# Nanobody mutations against a gammaproteobacterial hydrogenase maturation protease

This site asks a binder to handle three kinds of chemistry at once: hydrophobic side chains to cover, backbone groups that need hydrogen-bond partners, and helices that place positive and negative charges close together. The target is a hydrogenase maturation protease from Gammaproteobacteria, and the binder is a 122-residue nanobody (VHH). All structures and all changes in affinity described here come from computation, not experiment.

Target sequence: MANRTLIFGFGNMGRQDDGLGVLLATHIKHMQFLGVDVDMNYQLNAEDALKISDYDMVIFADASVAIESSFELMPLEAESCIAFSTHAMTPGSILAMAEQLYDAKPKCYVLHIRGYEWEFGAPLSAHAKENLELTKAYIEDYLLNQKQPAA

Starting nanobody: QVQLVESGGGSAQPGGSLRLSCAVSGSDIDVVIAGWFRQAPGKQRELVARIEDLDDEINYADSVKGRFTISRDNGWNTVYLQSNSLKPEDSAVYYCNVLVLDLVPGKYRDYWGQGTQVTVSS

In silico complex, binder last:
């Protein structure tokens, strides 16, 4: 049974390490894995809930300052309350909308890539470049083998 | 509306050179990344070279490092691939690709050319 996977990168490519999620997603798109689609946003929007509803699995890719490792793949739970107080939706709120509006339950994860610097107009920091390369290698292996990572 | 047209392909002898060009039409486009990809029959399309708008950051596939050079003009109207020391394994259809930011609705979109054939004699 072929599963349909979406890699959903988001972030601001014009703000240094905030481009990590989009750069990862672009890389995966260009590799053209069977059964894998890619989307890339400046930020997440409510209409993305409809998009993810068509997939069996969704991996959101994003830059993070909150992790201690180079990258981290985390299961995502739908938020219990959809917050519309910001213009930027979270992956958890997008999943909650997909469940509530479209009766869809894709398996969702967030792939956090550690970032460090956030200057407008600057390229990735050296540490973020290293983390991106490690993350590319990880996700390529994950997608290529069609296996879930060992727990 | 963005359109990409590749040119400069053709036949070469081993050790020869070709210069590929990608004409990018659609003024007012905000190119974030441009790249060259190639696809040989029965194989997956692979990245050859990539150039980013920020500080012209460049990446090459290991198989072409030191032999191929990606470049662009000011304004991203043309993206080039100078392909030197060609080998038979470089034979493929070469595609230009750009990643563009559409601020409304806030999406990154990529566009592809139709390809230009490069054939290196064995």
């Amino acid at each position: 049974m072929a599963n349909r996977t979406l890699i959903f990168g988001f972030g601001n490519m014009g703000r240094q390490d905030d481009g990590l999620g989009v750069l990862l997603a672009t890389h995966i798109k260009h590799m053209q894995f069977l059964g894998v689609d890619v989307d890339m946003n400046y930020q997440l929007n409510a209409e993305d809930a409809l998009k993810i509803s068509d997939y069996d699995m969704v991996i959101f890719a994003d830059a993070s300052v909150a992790i201690e490792s180079s990258f981290e793949l985390m299961p995502l739970e739908a938020e219990s309350c959809i917050a519309f107080s910001t213009h930027a939706m979270t992956p958890g709120s997008i999943l909650a909308m997909a469940e509530q509006l479209y009766d869809a339950k894709p398996k969702c994860y967030v792939l956090h890539i550690r970032g460090y610097e956030w200057e407008f107009g600057a390229p990735l920091s050296a540490h973020a470049k290293e983390n991106l390369e490690l993350t590319k290698a990880y996700i390529e292996d994950y997608l290529l083998n069609q296996k879930q990572p060992a727990a | 509306q963005v359109q990409l047209v590749e040119s400069g392909g053709g036949s070469a002898q081993p050790g020869g050179s070709l210069r590929l060009s990608c004409a990018v039409s659609g003024s007012d486009i905000d190119v974030v990344i441009a790249g060259w990809f190639r696809q040989a029959p029965g194989k997956q399309r692979e990245l050859v070279a990539r150039i980013e708008d920020l500080d012209d950051e460049i990446n090459y596939a290991d198989s072409v490092k030191g032999r191929f050079t990606i470049s662009r003009d000011n304004g991203w109207n043309t993206v080039y691939l100078q392909s030197n020391s060609l080998k038979p394994e470089d034979s493929a259809v070469y595609y230009c690709n750009v990643l563009v930011l559409d601020l409304v609705p806030g999406k990154y979109r990529d566009y592809w050319g139709q390809g230009t054939q490069v054939t290196v004699s064995s």

Numbering is sequential along each chain and follows no antibody scheme. Mutations are always in the nanobody. Each trial is built on and compared with the incumbent, the best design so far.

## Trial 1: Tyr108Gly

Tyr108Gly is predicted to be very harmful. In CDR3, Tyr108 lies against target Met13, Val22, Met40, Asn41 and Tyr42. It hydrogen-bonds to the backbone of Gly11 and Met13, and its own backbone pairs with that of Met40. With glycine, the complex cannot be modelled reliably, which suggests that the side chain anchors the loop.

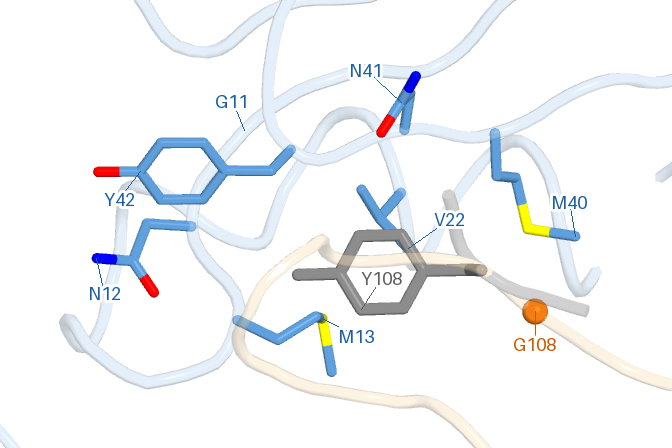
Tyr108Gly near target Gly11, Met13, Val22, Met40 and Tyr42, with the old side chain gray, the new one orange and target residues blue. In every panel, a dashed line is a polar contact in that particular model; the discussion ignores those that don't recur across predictions.

## Trial 2: Leu99Ser

With Leu99Ser, predicted affinity decreases sharply. Leu99 in CDR3 rests on target Met40, whereas serine makes no lasting contact and is probably too short to reach. Nanobody Arg50 picks up target His30 as framework Trp112 loses it, but this does not compensate.

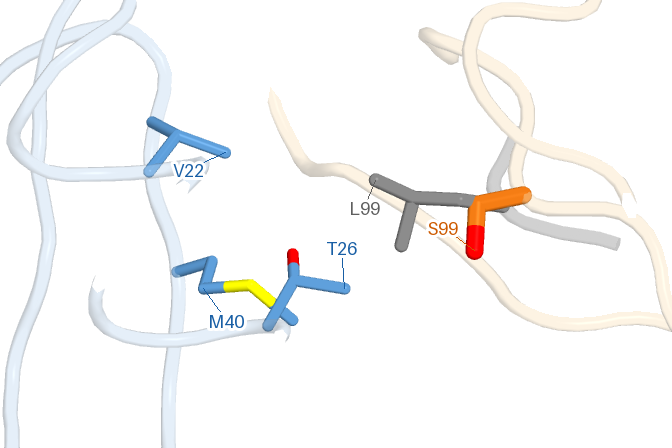
Leu99Ser beside target Val22, Thr26 and Met40.

## Trial 3: Val32Tyr/Asp55Glu

Predicted binding is improved by Val32Tyr/Asp55Glu. In CDR1, tyrosine keeps valine's contact with target Met13. In CDR2, Asp55 lies against target Pro123, but Glu55 reaches Leu23 and Leu132, hydrogen-bonds to Lys129 through backbone and forms a salt bridge with Lys136, despite the nearby negative Glu133. Nanobody Arg50 leaves the like-charged Lys136 and hydrogen-bonds to target His30.

Glutamate's extra length plausibly allows this arrangement, though neither mutation is tested alone. Both are carried forward in the new incumbent.

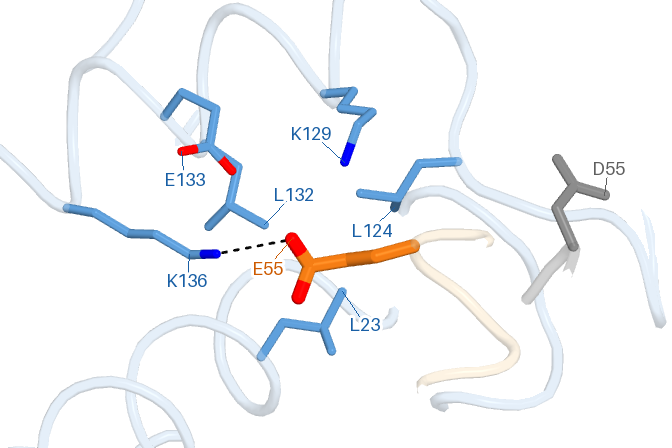
Asp55Glu near target Leu23, Lys129, Leu132, Glu133 and Lys136, with the old binder laid onto the new pose.

## Trial 4: Arg50Gln/Leu101Trp

Arg50Gln/Leu101Trp causes a large decrease in predicted affinity. Gln50 in CDR2 only grazes target His30, losing arginine's hydrogen bond. Trp101 in CDR3 contacts target Tyr42 as leucine does, so its bulk finds no new partner. Nanobody Leu54 also comes away from target Met13, Gln16 and Gly19. Either mutation could be responsible.

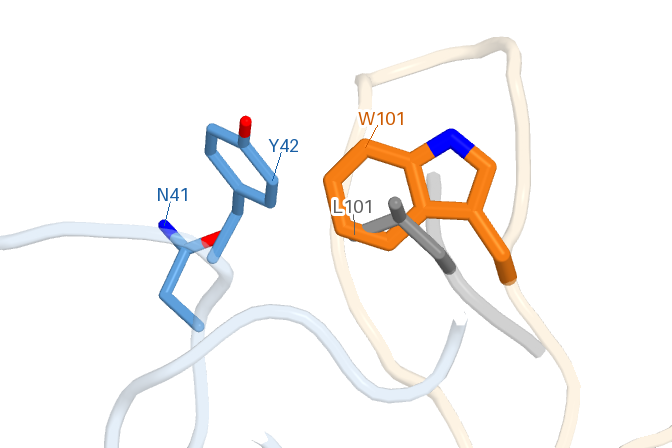
Leu101Trp beside target Asn41 and Tyr42.

## Trial 5: Tyr108His

Predicted binding is greatly reduced by Tyr108His. As with glycine, no dependable model of the complex emerges. Histidine retains an aromatic ring but is smaller and more polar, and probably cannot both cover target Val22 and Met40 and reach the backbone of Gly11 and Met13.

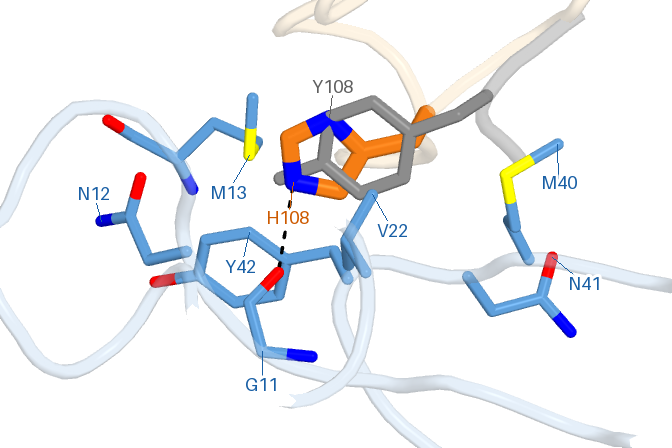
Tyr108His among target Gly11, Met13, Val22, Met40 and Tyr42.

## Trial 6: Asp53Glu/Lys107Arg

The pair Asp53Glu/Lys107Arg is predicted to be strongly harmful. Glu53 in CDR2 loses aspartate's marginal contact with target Pro123. Arg107 in CDR3 keeps lysine's salt bridges to target Asp39 and Asp48 and its hydrogen bond to Asn41. Elsewhere, the backbone of nanobody Pro105 loses its bond to target Asn45. These modest changes do not readily explain so large a drop.

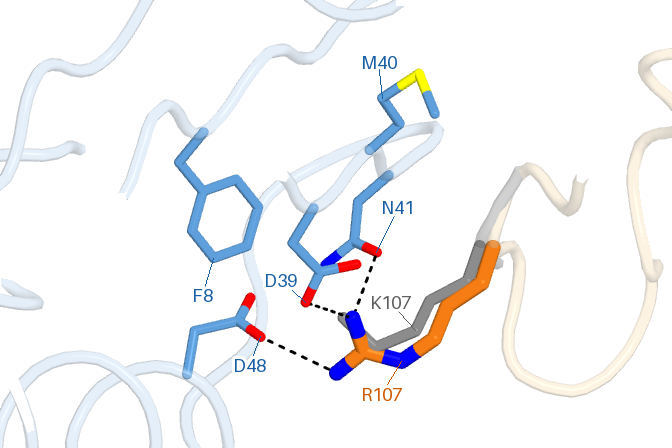
Lys107Arg near target Asp39, Asn41 and Asp48.

## Trial 7: Leu54Val/Glu55Tyr

Predicted affinity decreases with Leu54Val/Glu55Tyr. The incumbent's Leu54, in CDR2, nestles among target Met13, Gln16, Gly19, Leu23, Pro123 and Leu124, and pairs with the Leu124 backbone. The shorter valine touches only Gly121. Tyr55 takes over much of the vacated surface, hydrogen-bonding to the backbone of Met13 and Gln16, but gives up the salt bridge to Lys136. One residue appears to be covering for two.

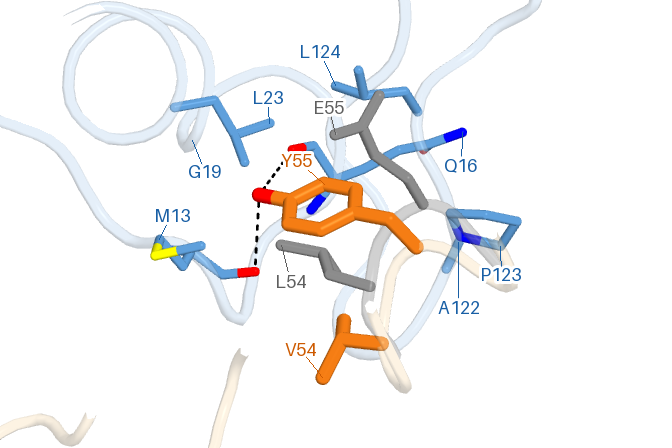
Leu54Val/Glu55Tyr near target Met13, Gln16, Leu23, Pro123 and Leu124, with the old binder laid onto the new pose.

## Trial 8: Glu55Tyr/Leu99Ser

Glu55Tyr/Leu99Ser markedly reduces predicted binding. The nanobody shifts, and Tyr55 leaves target Lys129 and Lys136 for the loop from Gly121 to Pro123. Ser99 loses the contact that leucine makes in the incumbent, now with target Met13. Leu99Ser is already predicted to be harmful alone in the starting design, so tyrosine's share of the loss is unclear.

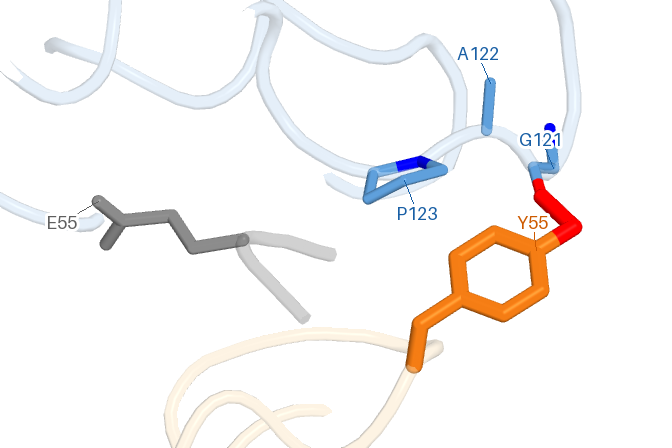
Glu55Tyr beside target Gly121, Ala122 and Pro123, with the old binder laid onto the new pose.

## Trial 9: Leu54Tyr/Lys107Arg

For Leu54Tyr/Lys107Arg, the decrease in predicted affinity is steep. Tyr54 lies along target Gly121, Ala122 and Pro123, without leucine's contacts to Met13 and Leu23 or its backbone bond to Leu124. The ring may be too large for that space. Arg107 again preserves lysine's polar contacts, but it appears only in pairs that fare poorly and cannot be cleared.

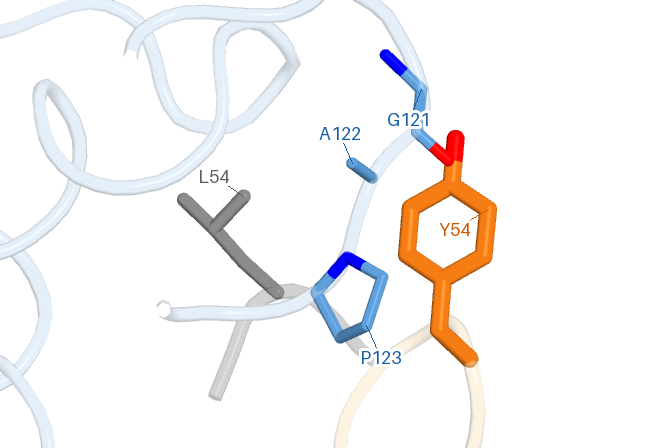
Leu54Tyr beside target Gly121, Ala122 and Pro123.

## Trial 10: Tyr32Phe/Leu54Asn

Tyr32Phe/Leu54Asn is predicted to be harmful. Phe32 still contacts target Met13, whereas Asn54 retains only Pro123 from leucine's partners. Neighbouring Glu55 loses target Leu23 and its hydrogen bond to Lys129. A polar amide seems a poor match for this largely hydrophobic patch, although the missing tyrosine hydroxyl may also matter.

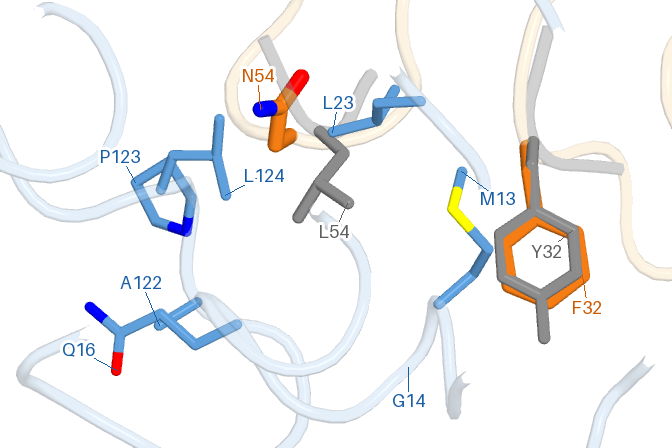
Tyr32Phe/Leu54Asn near target Met13, Gln16, Leu23, Pro123 and Leu124.

## Trial 11: Glu57Asp/Tyr108Trp

With Glu57Asp/Tyr108Trp, predicted binding is severely reduced. Asp57 in CDR2 keeps the salt bridge to target Lys129 and avoids Glu133, but no longer packs against the lysine. Trp108 preserves most of tyrosine's contacts and adds target Asn12, yet loses the hydrogen bond to the Met13 backbone. Tyrosine's exact shape and hydroxyl may matter, though the two mutations are not separated.

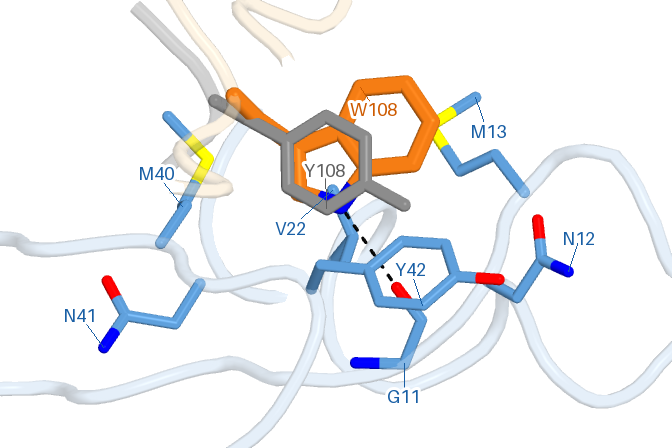
Tyr108Trp among target Gly11, Asn12, Met13, Val22, Met40 and Tyr42.

## Trial 12: Pro105His

Predicted affinity decreases greatly with Pro105His. The CDR3 proline's backbone hydrogen-bonds to target Asn45, which histidine only brushes. Nanobody Arg50 also loses target His30, and Leu54 loses Met13. Proline restricts backbone motion, so it may hold the loop in a shape that supports the wider interface.

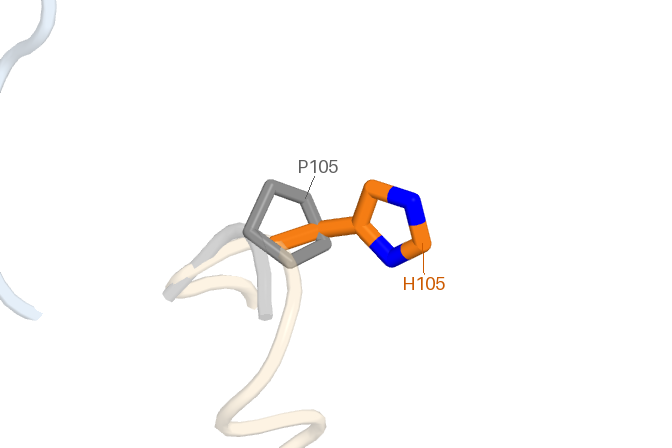
Pro105His, with no target residue close enough to be drawn.

## Trial 13: Arg50Tyr/Gly106Leu

Arg50Tyr/Gly106Leu is predicted to be highly harmful. Tyr50 stays against target His30 without arginine's hydrogen bond. Leu106 in CDR3 touches target Tyr42 but lacks the backbone pairing that glycine makes with it. A side chain here may disturb the loop's approach, though either mutation could account for the loss.

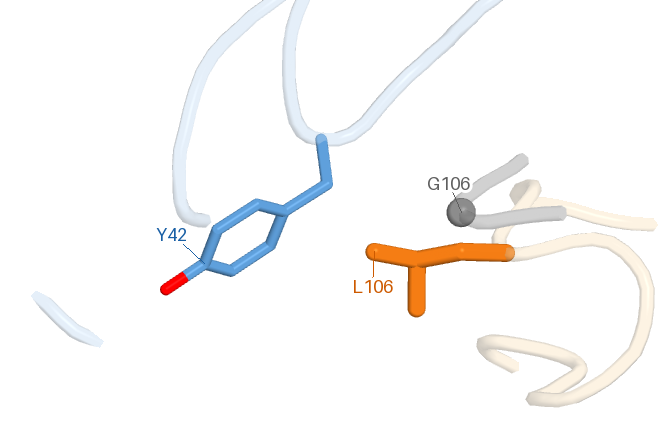
Gly106Leu beside target Tyr42.

## Trial 14: Leu99Glu

Leu99Glu is predicted to be helpful. Glutamate gives up leucine's contact with target Met13, forms a salt bridge with Lys29, and both packs against and hydrogen-bonds to His30. Nanobody Arg50 loses its own hydrogen bond to that histidine. Unlike serine, glutamate has the length and charge to engage this helix, which probably explains the gain. The mutation joins the incumbent.

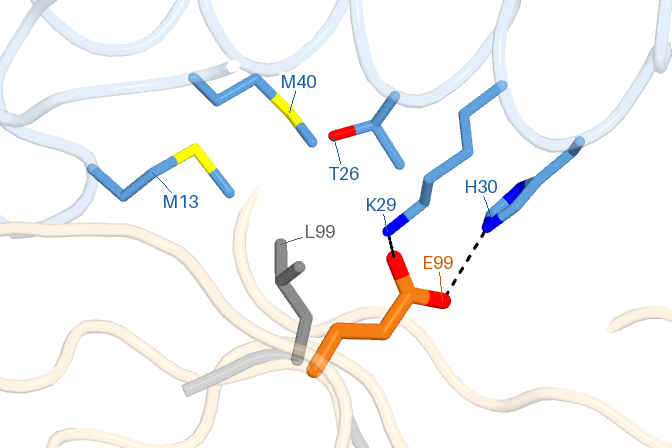
Leu99Glu near target Met13, Lys29, His30 and Met40.

## Trial 15: Arg50Tyr/Leu54Asn

A large decrease in predicted affinity follows Arg50Tyr/Leu54Asn. Tyr50 contacts target His30, as arginine does. Asn54 stays with target Pro123 and Leu124, hydrogen-bonding to the latter's backbone, but loses Met13, Gln16 and Leu23. Glu55 is again dislodged from target Leu23 and Lys129. This suggests that Leu54 helps seat its neighbour, although Tyr50 may contribute to the loss.

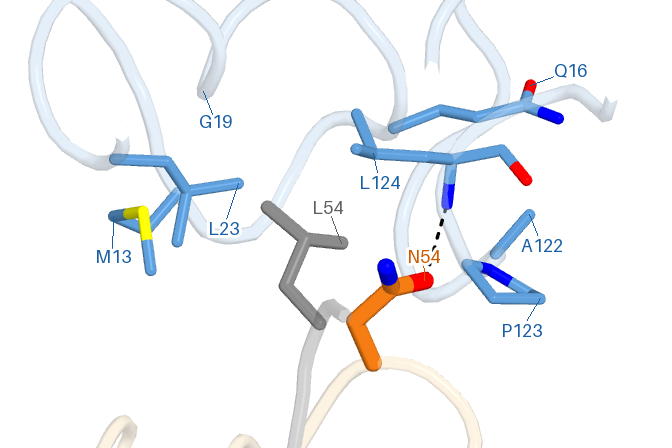
Leu54Asn near target Met13, Gln16, Leu23, Pro123 and Leu124.

## Trial 16: Asp30Glu/Val100Ala

Asp30Glu/Val100Ala increases predicted affinity. Neither position 30 in CDR1 nor position 100 in CDR3 has a persistent contact with the target, before or after. The contacts therefore do not explain the gain, and an effect on loop shape is only a possibility. Both mutations are kept.

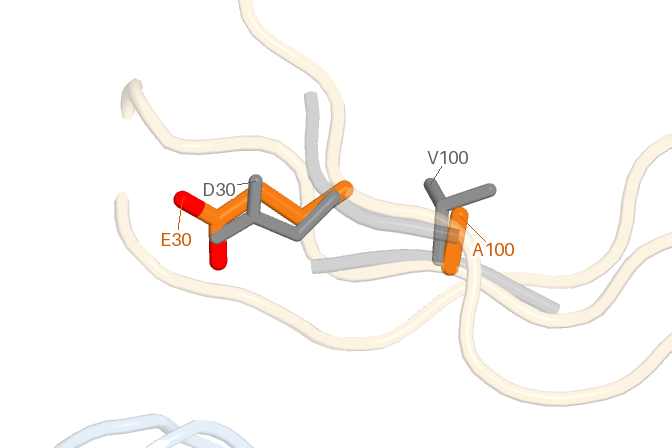
Asp30Glu/Val100Ala, with no target residue close enough to be drawn.

## The resulting design

The best design overall carries Asp30Glu/Val32Tyr/Asp55Glu/Leu99Glu/Val100Ala. Its predicted binding is greatly improved over the start, and its interface is modelled with confidence.

Final nanobody: QVQLVESGGGSAQPGGSLRLSCAVSGSDIEVYIAGWFRQAPGKQRELVARIEDLEDEINYADSVKGRFTISRDNGWNTVYLQSNSLKPEDSAVYYCNVEALDLVPGKYRDYWGQGTQVTVSS

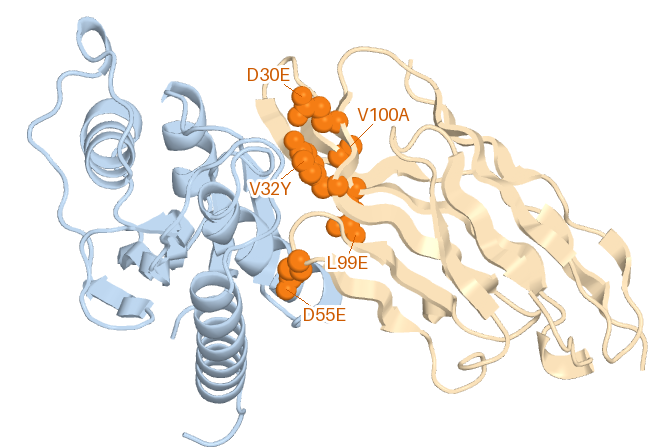
The whole final complex, with the target pale blue, the nanobody pale orange and side chains that differ from the start as orange spheres.

## What this target wants from a binder

The predictions favor a CDR3 anchored by Tyr108, which combines hydrophobic packing on target Met13, Val22 and Met40 with hydrogen bonds to the target backbone. They favor keeping Pro105 and Gly106, probably for loop shape, along with Leu101 against target Tyr42 and Lys107 facing Asp39 and Asn41.

In CDR2, they favor leucine at position 54, between target Met13, Leu23 and Leu124, with Arg50 beside His30. Tyr32 in CDR1 adds cover over Met13. Around these, the target's lysines suit acidic side chains with enough reach: nanobody Glu55 for Lys136, Glu57 for Lys129, and Glu99 and Asp110 for Lys29.

The predictions argue most directly against glycine or histidine at 108, serine at 99 and histidine at 105. Shorter, bulkier and polar replacements for Leu54 also look unfavorable, as do tyrosine at 50 or 55 and extra bulk at 101, 106 or 108, but that evidence comes only from paired mutations.